# CDR replacements in a nanobody modelled against a Salmonella DUF1398 protein

The starting design was a 120-residue nanobody (VHH) directed at a DUF1398 domain-containing protein from Salmonella enterica.

Target sequence: MKSNRKLIKVNSTPNTQLIKLTSAKHFSGEHSYEKYCTDLATAGVFKWIVELNQKTRQYWSKDNKLLYIENVVMPL

Starting nanobody: QVQLQESGGGLVQPGGSLRLSCAASGSIGSLDIMGWYRQAPGKQREQVATITSGGNINYADSVKGRFTISRDNAKNTVYLQMNSLKPEDTAVYYCNAEWEILPPMLLTSWGQGTQVTVSS

The two are predicted to dock like this:
């Protein structure tokens, strides 16, 4: 079962450049969290993980492949 | 802030036993998955065992029947009982915890690692 948001189909073909763009637009404030989730699914992202030791955000496919990793620019 | 504190590693002879502990502290989201991973020199970190808050357990094939993972939800502590240790179990063992914050977003943290050495 997907999350408690709208059911969003995750694209089976990853698009790393779309992930980068989607992240930039969300964290600049341009796109809402809902839009972020939708666009990430279009880009093939099944889940993302904030890793606290390295302070990274990791975007993962449904096949558990790491698609993109970026630094978290703000402290938690 | 989040911290994972591991203990219980050491040097042991083949056939011996060790018990690892890892306590998670900090209050963020819902702590769901805890587990143990290991990394031997020159190798990738591999899953050893995981346990969910609901009690679902997974083991790597290489440790089934020898290792037992358990969890105390009230203390946010995970344990790994390692029996019948072999030299190939030599590695740094890392505790990992995963919290659900706002799915599909997850948050994870790793302990600093504890060395397990199995040698004659």
């Amino acid at each position: 079962m997907k999350s408690n948001r709208k059911l969003i189909k995750v694209n089976s073909t990853p698009n790393t450049q779309l992930i980068k763009l989607t992240s930039a637009k969300h964290f600049s404030g341009e796109h809402s969290y809902e839009k972020y989730c939708t666009d990430l699914a279009t880009a093939g992202v099944f889940k993302w993980i904030v890793e606290l030791n390295q302070k990274t955000r990791q975007y993962w496919s449904k096949d558990n492949k790491l698609l993109y990793i970026e630094n978290v620019v703000m402290p938690l | 802030q989040v911290q994972l504190q591991e203990s219980g590693g050491g040097l042991v002879q083949p056939g011996g036993s060790l018990r690892l502990s890892c306590a998670a502290s900090g209050s963020i989201g819902s702590l769901d998955i805890m587990g143990w991973y290991r990394q031997a020199p020159g190798k990738q970190r591999e899953q050893v065992a995981t346990i969910t808050s609901g009690g679902n357990i997974n083991y790597a094939d290489s440790v089934k029947g020898r290792f037992t993972i358990s969890r105390d939800n009230a203390k946010n502590t995970v344990y790994l009982q390692m029996n019948s240790l072999k030299p190939e179990d030599t590695a740094v063992y890392y505790c990992n915890a995963e919290w659900e914050i706002l799915p599909p977003m997850l948050l994870t943290s790793w302990g600093q690692g504890t060395q397990v050495t199995v040698s004659s």

Residues are numbered sequentially along each chain, not by an antibody scheme. All structures, and all gains or losses in binding, were computed rather than measured.

The nanobody's CDR3 lay along a target strand running from F46 to E51. Binder P104, L106 and T108 formed backbone hydrogen bonds with target W48, V50 and L52, much like an added β-strand. Binder L102 met the helical Y33 of the target at one end, while binder S109 and the framework residues V2 and W110 met target E51 to N53 at the other. Each new design was made from, and compared with, the best so far, called the incumbent.

## 1. Positions 104 and 106

Replacing P with F at position 104 and L with S at position 106 gave a better predicted binder than the starting design. F104 kept proline's contacts with target W48 and also reached I8. S106 gave up leucine's packing against target I49 but retained the backbone bonds to W48 and V50. The aromatic ring plausibly buried more nonpolar surface, although the two effects were not separated. Both replacements were carried forward.

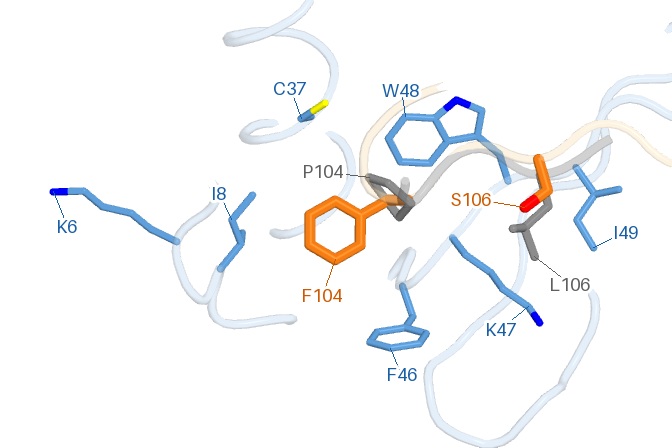
P to F at position 104 and L to S at position 106 near target I8, W48 and I49, with old side chains gray, new ones orange and target residues blue. These views use one predicted model apiece and draw its polar contacts as dashes; the description keeps to bonds found in a majority of the models.

## 2. Position 109

With S to T at position 109, predicted affinity was similar to the incumbent's. Threonine, which also bears a hydroxyl, preserved the contact with target L52 and the hydrogen bond to N53. Binder W110 gained packing against N53 without evident benefit, and the incumbent stood.

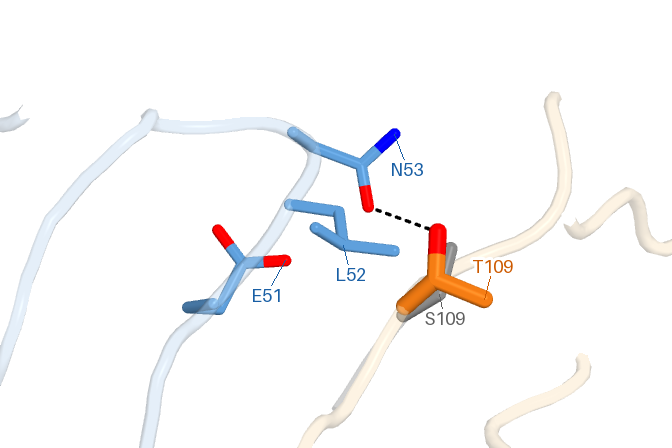
S to T at position 109, beside target E51, L52 and N53.

## 3. Positions 104 and 108

The combination of F to Y at position 104 and T to E at position 108 was flagged for a possible large loss of predicted affinity. The variant could not be placed reliably on the target, so contacts offered no explanation. A hydroxyl near target I8 and W48, or a negative charge beside target E51, might have been unfavorable. Neither replacement was kept.

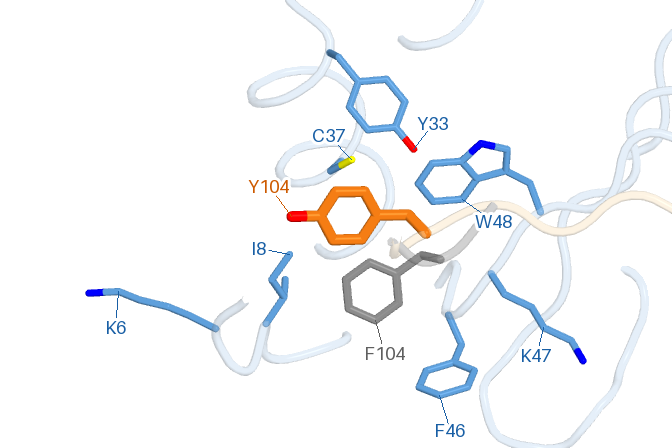
F to Y at position 104, with the variant laid onto the earlier design's pose near target I8, C37 and W48.

## 4. Positions 102 and 106

The variant with L to V at position 102 and S to E at position 106 was a worse predicted binder than the incumbent. The shorter V102 only grazed target Y33, and binder F104 traded target I8 for F46. E106 kept the backbone bonds, but its charge found no partner. Either replacement could have been responsible, and both were dropped.

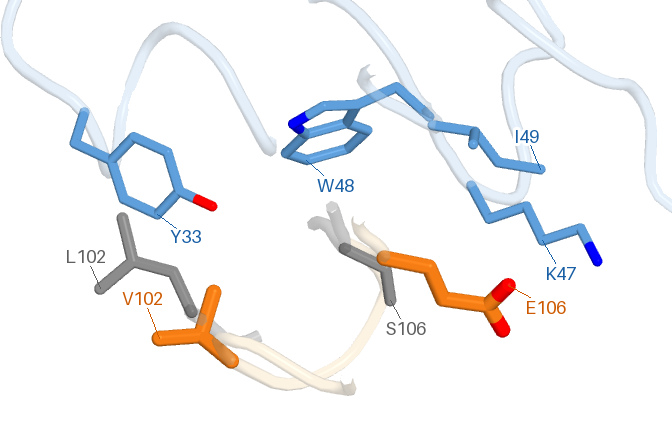
L to V at position 102 and S to E at position 106, near target Y33, W48 and I49.

## 5. Positions 102 and 109

For L to G at position 102 with S to L at position 109, computed affinity was about level with the incumbent's. G102 lost contact with target Y33, while L109 still touched L52 but could not hydrogen-bond to N53. Binder T108 lost its packing with target E51, and W110 gained some with N53. Unless the effects cancelled, neither original side chain contributed much. The incumbent remained.

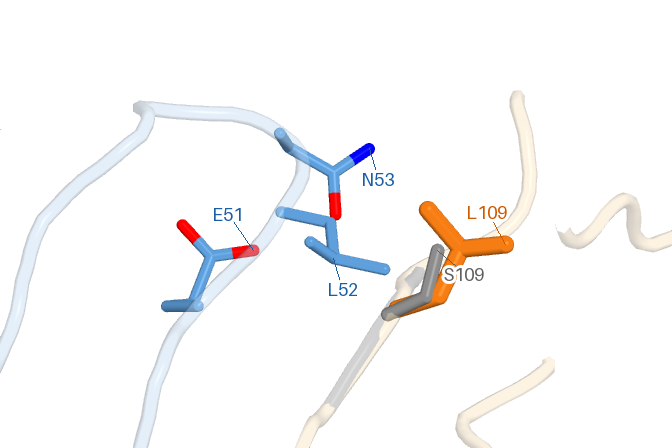
S to L at position 109, beside target E51, L52 and N53.

## 6. Position 102

L to Y at position 102 was flagged as possibly neutral for predicted affinity. The new ring made only marginal contact with target Y33, where leucine had rested against it. This again suggested that nonpolar packing here counted for little, and leucine stayed.

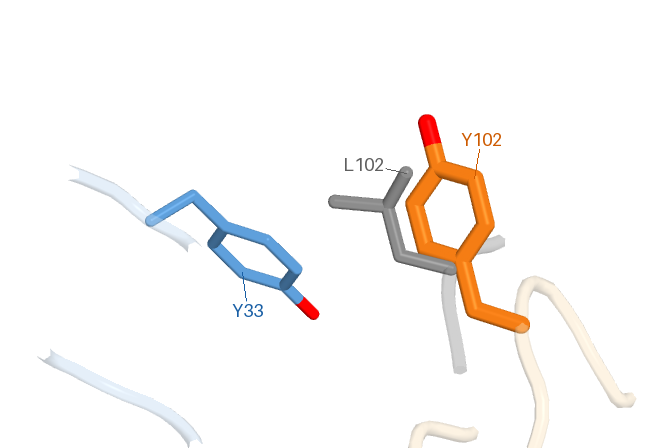
L to Y at position 102, next to target Y33.

## 7. Positions 98 and 108

The variant with E to L at position 98 and T to S at position 108 was predicted to bind the target better than the incumbent. E98 had made no lasting contact, and L98 merely brushed target I49. S108 kept the backbone bonds and the contact with target E51 but no longer reached I49. Binder F104 and S109 lost contact with target I8 and L52, respectively.

The contacts did not explain the gain, though removing a charge near the nonpolar I49 may have helped. This design became the incumbent.

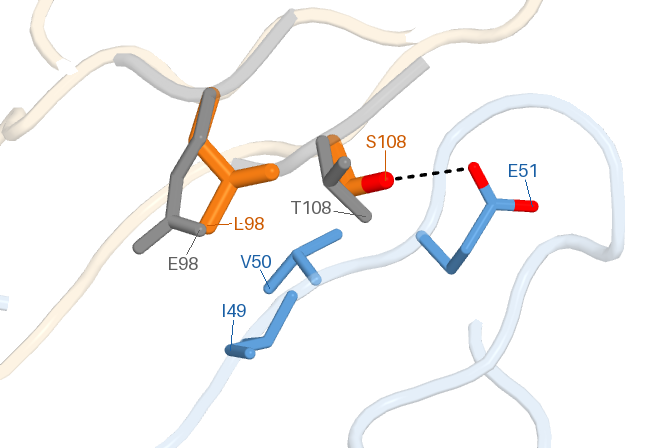
E to L at position 98 and T to S at position 108, along target I49, V50 and E51.

## 8. Positions 57 and 104

With I to T at position 57 and F to P at position 104, predicted affinity was lower than the incumbent's. Position 57, in CDR2, had no persistent target contact in either form. P104 held on to target W48 but touched K47 instead of R5, which phenylalanine had reached in the incumbent. Binder M105 lost target V50, while L98 settled against I49. Loss of the aromatic ring was the likelier cause, and the design was set aside.

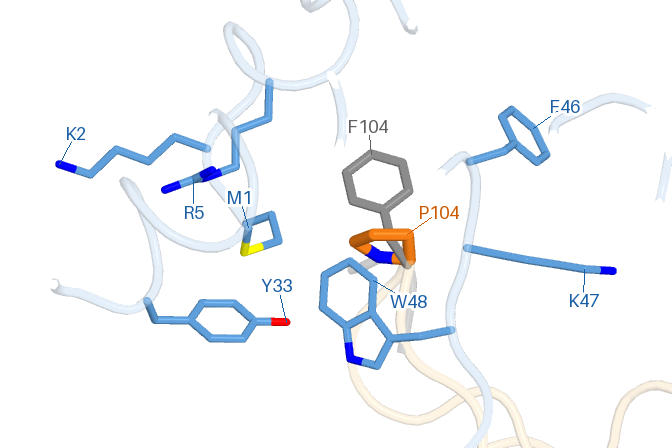
F to P at position 104, near target R5, K47 and W48.

## 9. Position 102

L to D at position 102 was flagged as a possible gain in predicted affinity. Aspartate retained the packing against target Y33 and added a hydrogen bond to it, while binder F104 gained contact with target C37. A carboxylate is a good acceptor for a tyrosine hydroxyl, and this bond may have steadied the loop in a way that leucine could not. D102 joined the incumbent.

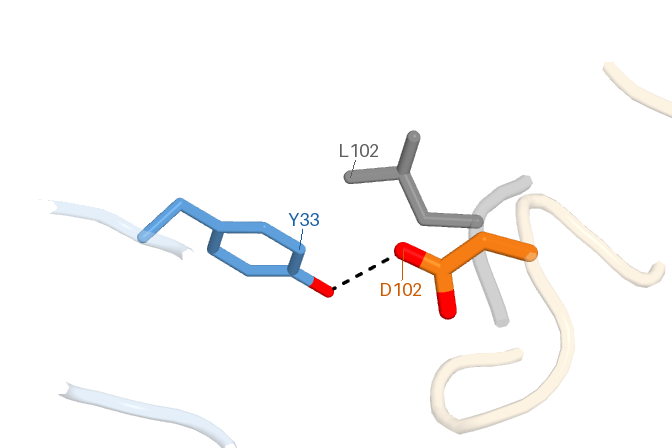
L to D at position 102, next to target Y33.

## 10. Positions 104 and 108

Combining F to P at position 104 with S to T at position 108 gave a far worse predicted binder than the incumbent. F104 had by now been lying among target R5, I8, C37 and W48, whereas proline touched only K47 and W48. Binder D102 lost Y33 altogether, and M105 lost V50. T108 regained target I49, and S109 regained L52, apparently without compensating. The incumbent was retained.

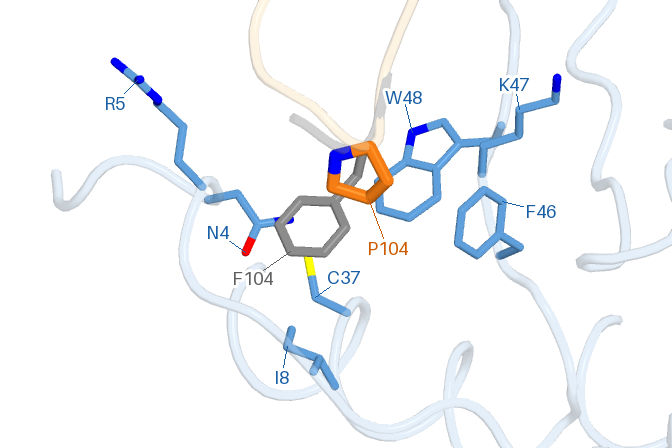
F to P at position 104, among target R5, I8, C37, K47 and W48.

## 11. Positions 104 and 108

For F to T at position 104 with S to R at position 108, computed affinity was lower than the incumbent's. T104 kept only the backbone bond to target W48, and packing by binder D102 and M105 diminished. R108 touched target I49 and formed a salt bridge with E51, to which binder W110 now hydrogen-bonded instead of packing. The charge pair seemingly could not make up for the lost nonpolar contacts, and neither replacement was adopted.

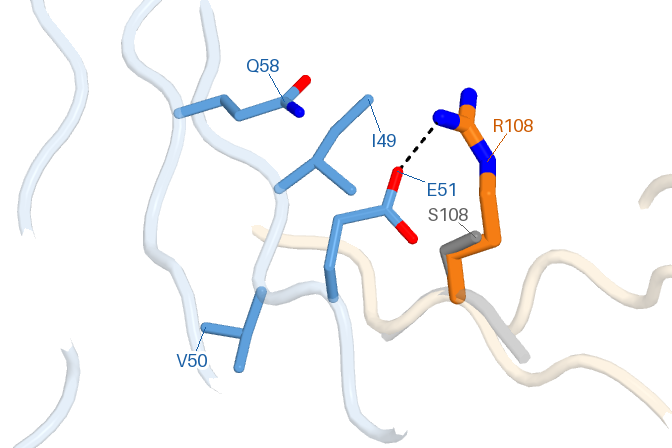
S to R at position 108, near target I49, E51 and Q58.

## 12. Positions 104 and 108

F to S at position 104 with S to G at position 108 drew a flag for a possible large drop in predicted affinity. The pose shifted. S104 hydrogen-bonded to target R5 and stayed against W48, but lost I8 and C37. G108 kept its backbone bonds without touching E51, and binder D102 no longer rested against Y33. A vacated nonpolar patch and a more flexible strand may both have contributed. The design was discarded.

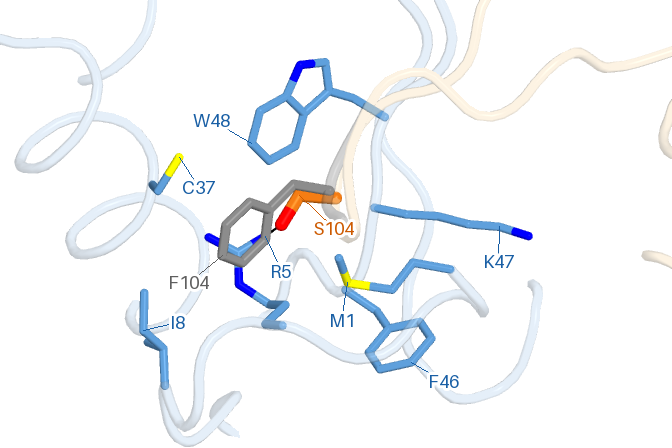
F to S at position 104, among target R5, I8, C37 and W48.

## 13. Positions 102 and 103

The variant with D to N at position 102 and P to K at position 103 was expected to bind less well than the incumbent. N102 lost the hydrogen bond and scarcely reached target Y33, and binder F104 lost C37. P103 had grazed target M1, whereas K103 grazed the like-charged R5. The amide may have been a poorer acceptor, or the loop may have needed proline's rigidity. The incumbent stood.

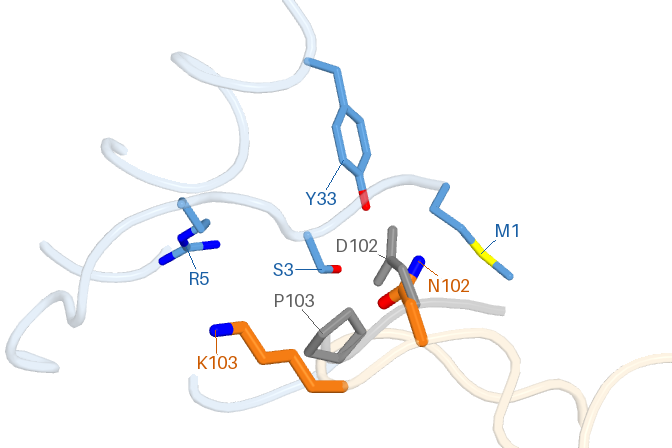
D to N at position 102 and P to K at position 103, near target M1, R5 and Y33.

## 14. Position 106

With S to N at position 106, predicted affinity fell below the incumbent's. The backbone bonds to target W48 and V50 were unchanged, so the contacts did not account for the loss. Asparagine is larger than serine and often less suited to a strand, which may have mattered. Serine was kept.

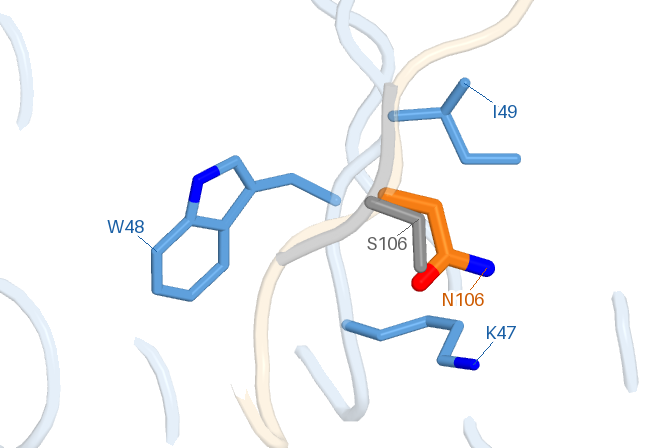
S to N at position 106, beside target K47, W48 and I49.

## 15. Positions 98 and 104

L to E at position 98 with F to P at position 104 was flagged for a possible steep decline in predicted affinity. E98 exchanged a faint contact with target I49 for a salt bridge with K47. P104 touched target R5, K47 and W48 but not I8 or C37, and binder D102 again lost Y33 entirely. This suggested that F104 helped hold D102 in place. Neither replacement was carried forward.

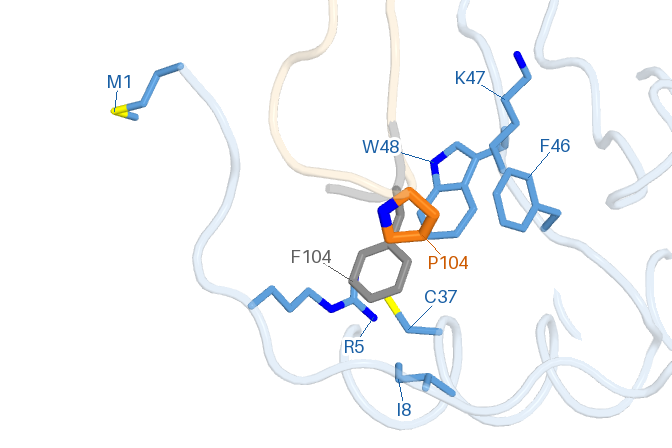
F to P at position 104, surrounded by target R5, I8, C37, K47 and W48.

## 16. Position 108

S to Y at position 108 gave a far worse predicted binder than the incumbent. Y108 preserved the backbone bonds and the contact with target E51 and added I49, while binder S109 gained L52. The contacts therefore did not explain the loss, although a bulky ring may have strained the strand pairing. Serine was retained.

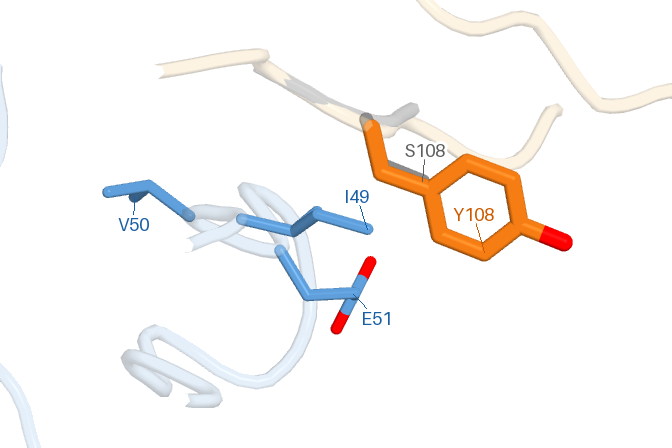
S to Y at position 108, along target I49, V50 and E51.

## The final design and what the target favors

The best design overall was design 9, which carried L98, D102, F104, S106 and S108. It was predicted to bind far better than the starting nanobody, and its modelled interface was of moderate confidence.

Final nanobody: QVQLQESGGGLVQPGGSLRLSCAASGSIGSLDIMGWYRQAPGKQREQVATITSGGNINYADSVKGRFTISRDNAKNTVYLQMNSLKPEDTAVYYCNALWEIDPFMSLSSWGQGTQVTVSS

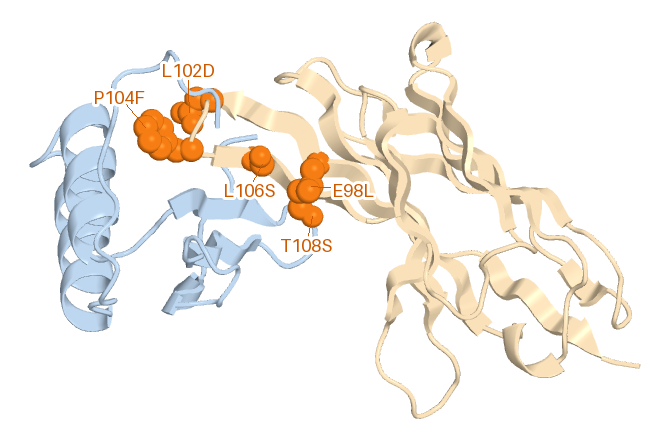
The whole final complex, with the target pale blue, the binder pale orange and the side chains that differ from the start as orange spheres.

The predictions favored a CDR3 whose backbone paired with target W48, V50 and L52 through positions 104, 106 and 108. Binder M105, L107, V2 and W110 supplied packing around it but were never varied.

Position 104 appeared to need phenylalanine, set among target R5, I8, C37 and W48. Every design that removed it fared worse, although each also carried a second replacement. At position 102, the predictions favored aspartate hydrogen-bonded to target Y33 over nonpolar bulk. Small serines were preferred at positions 106 and 108, and leucine at 98, though each arrived as part of a pair. Position 109 seemed tolerant.

The predictions argued most directly against asparagine at 106 and tyrosine at 108. They also discouraged giving up F104, even in designs that gained a salt bridge to target K47 or E51.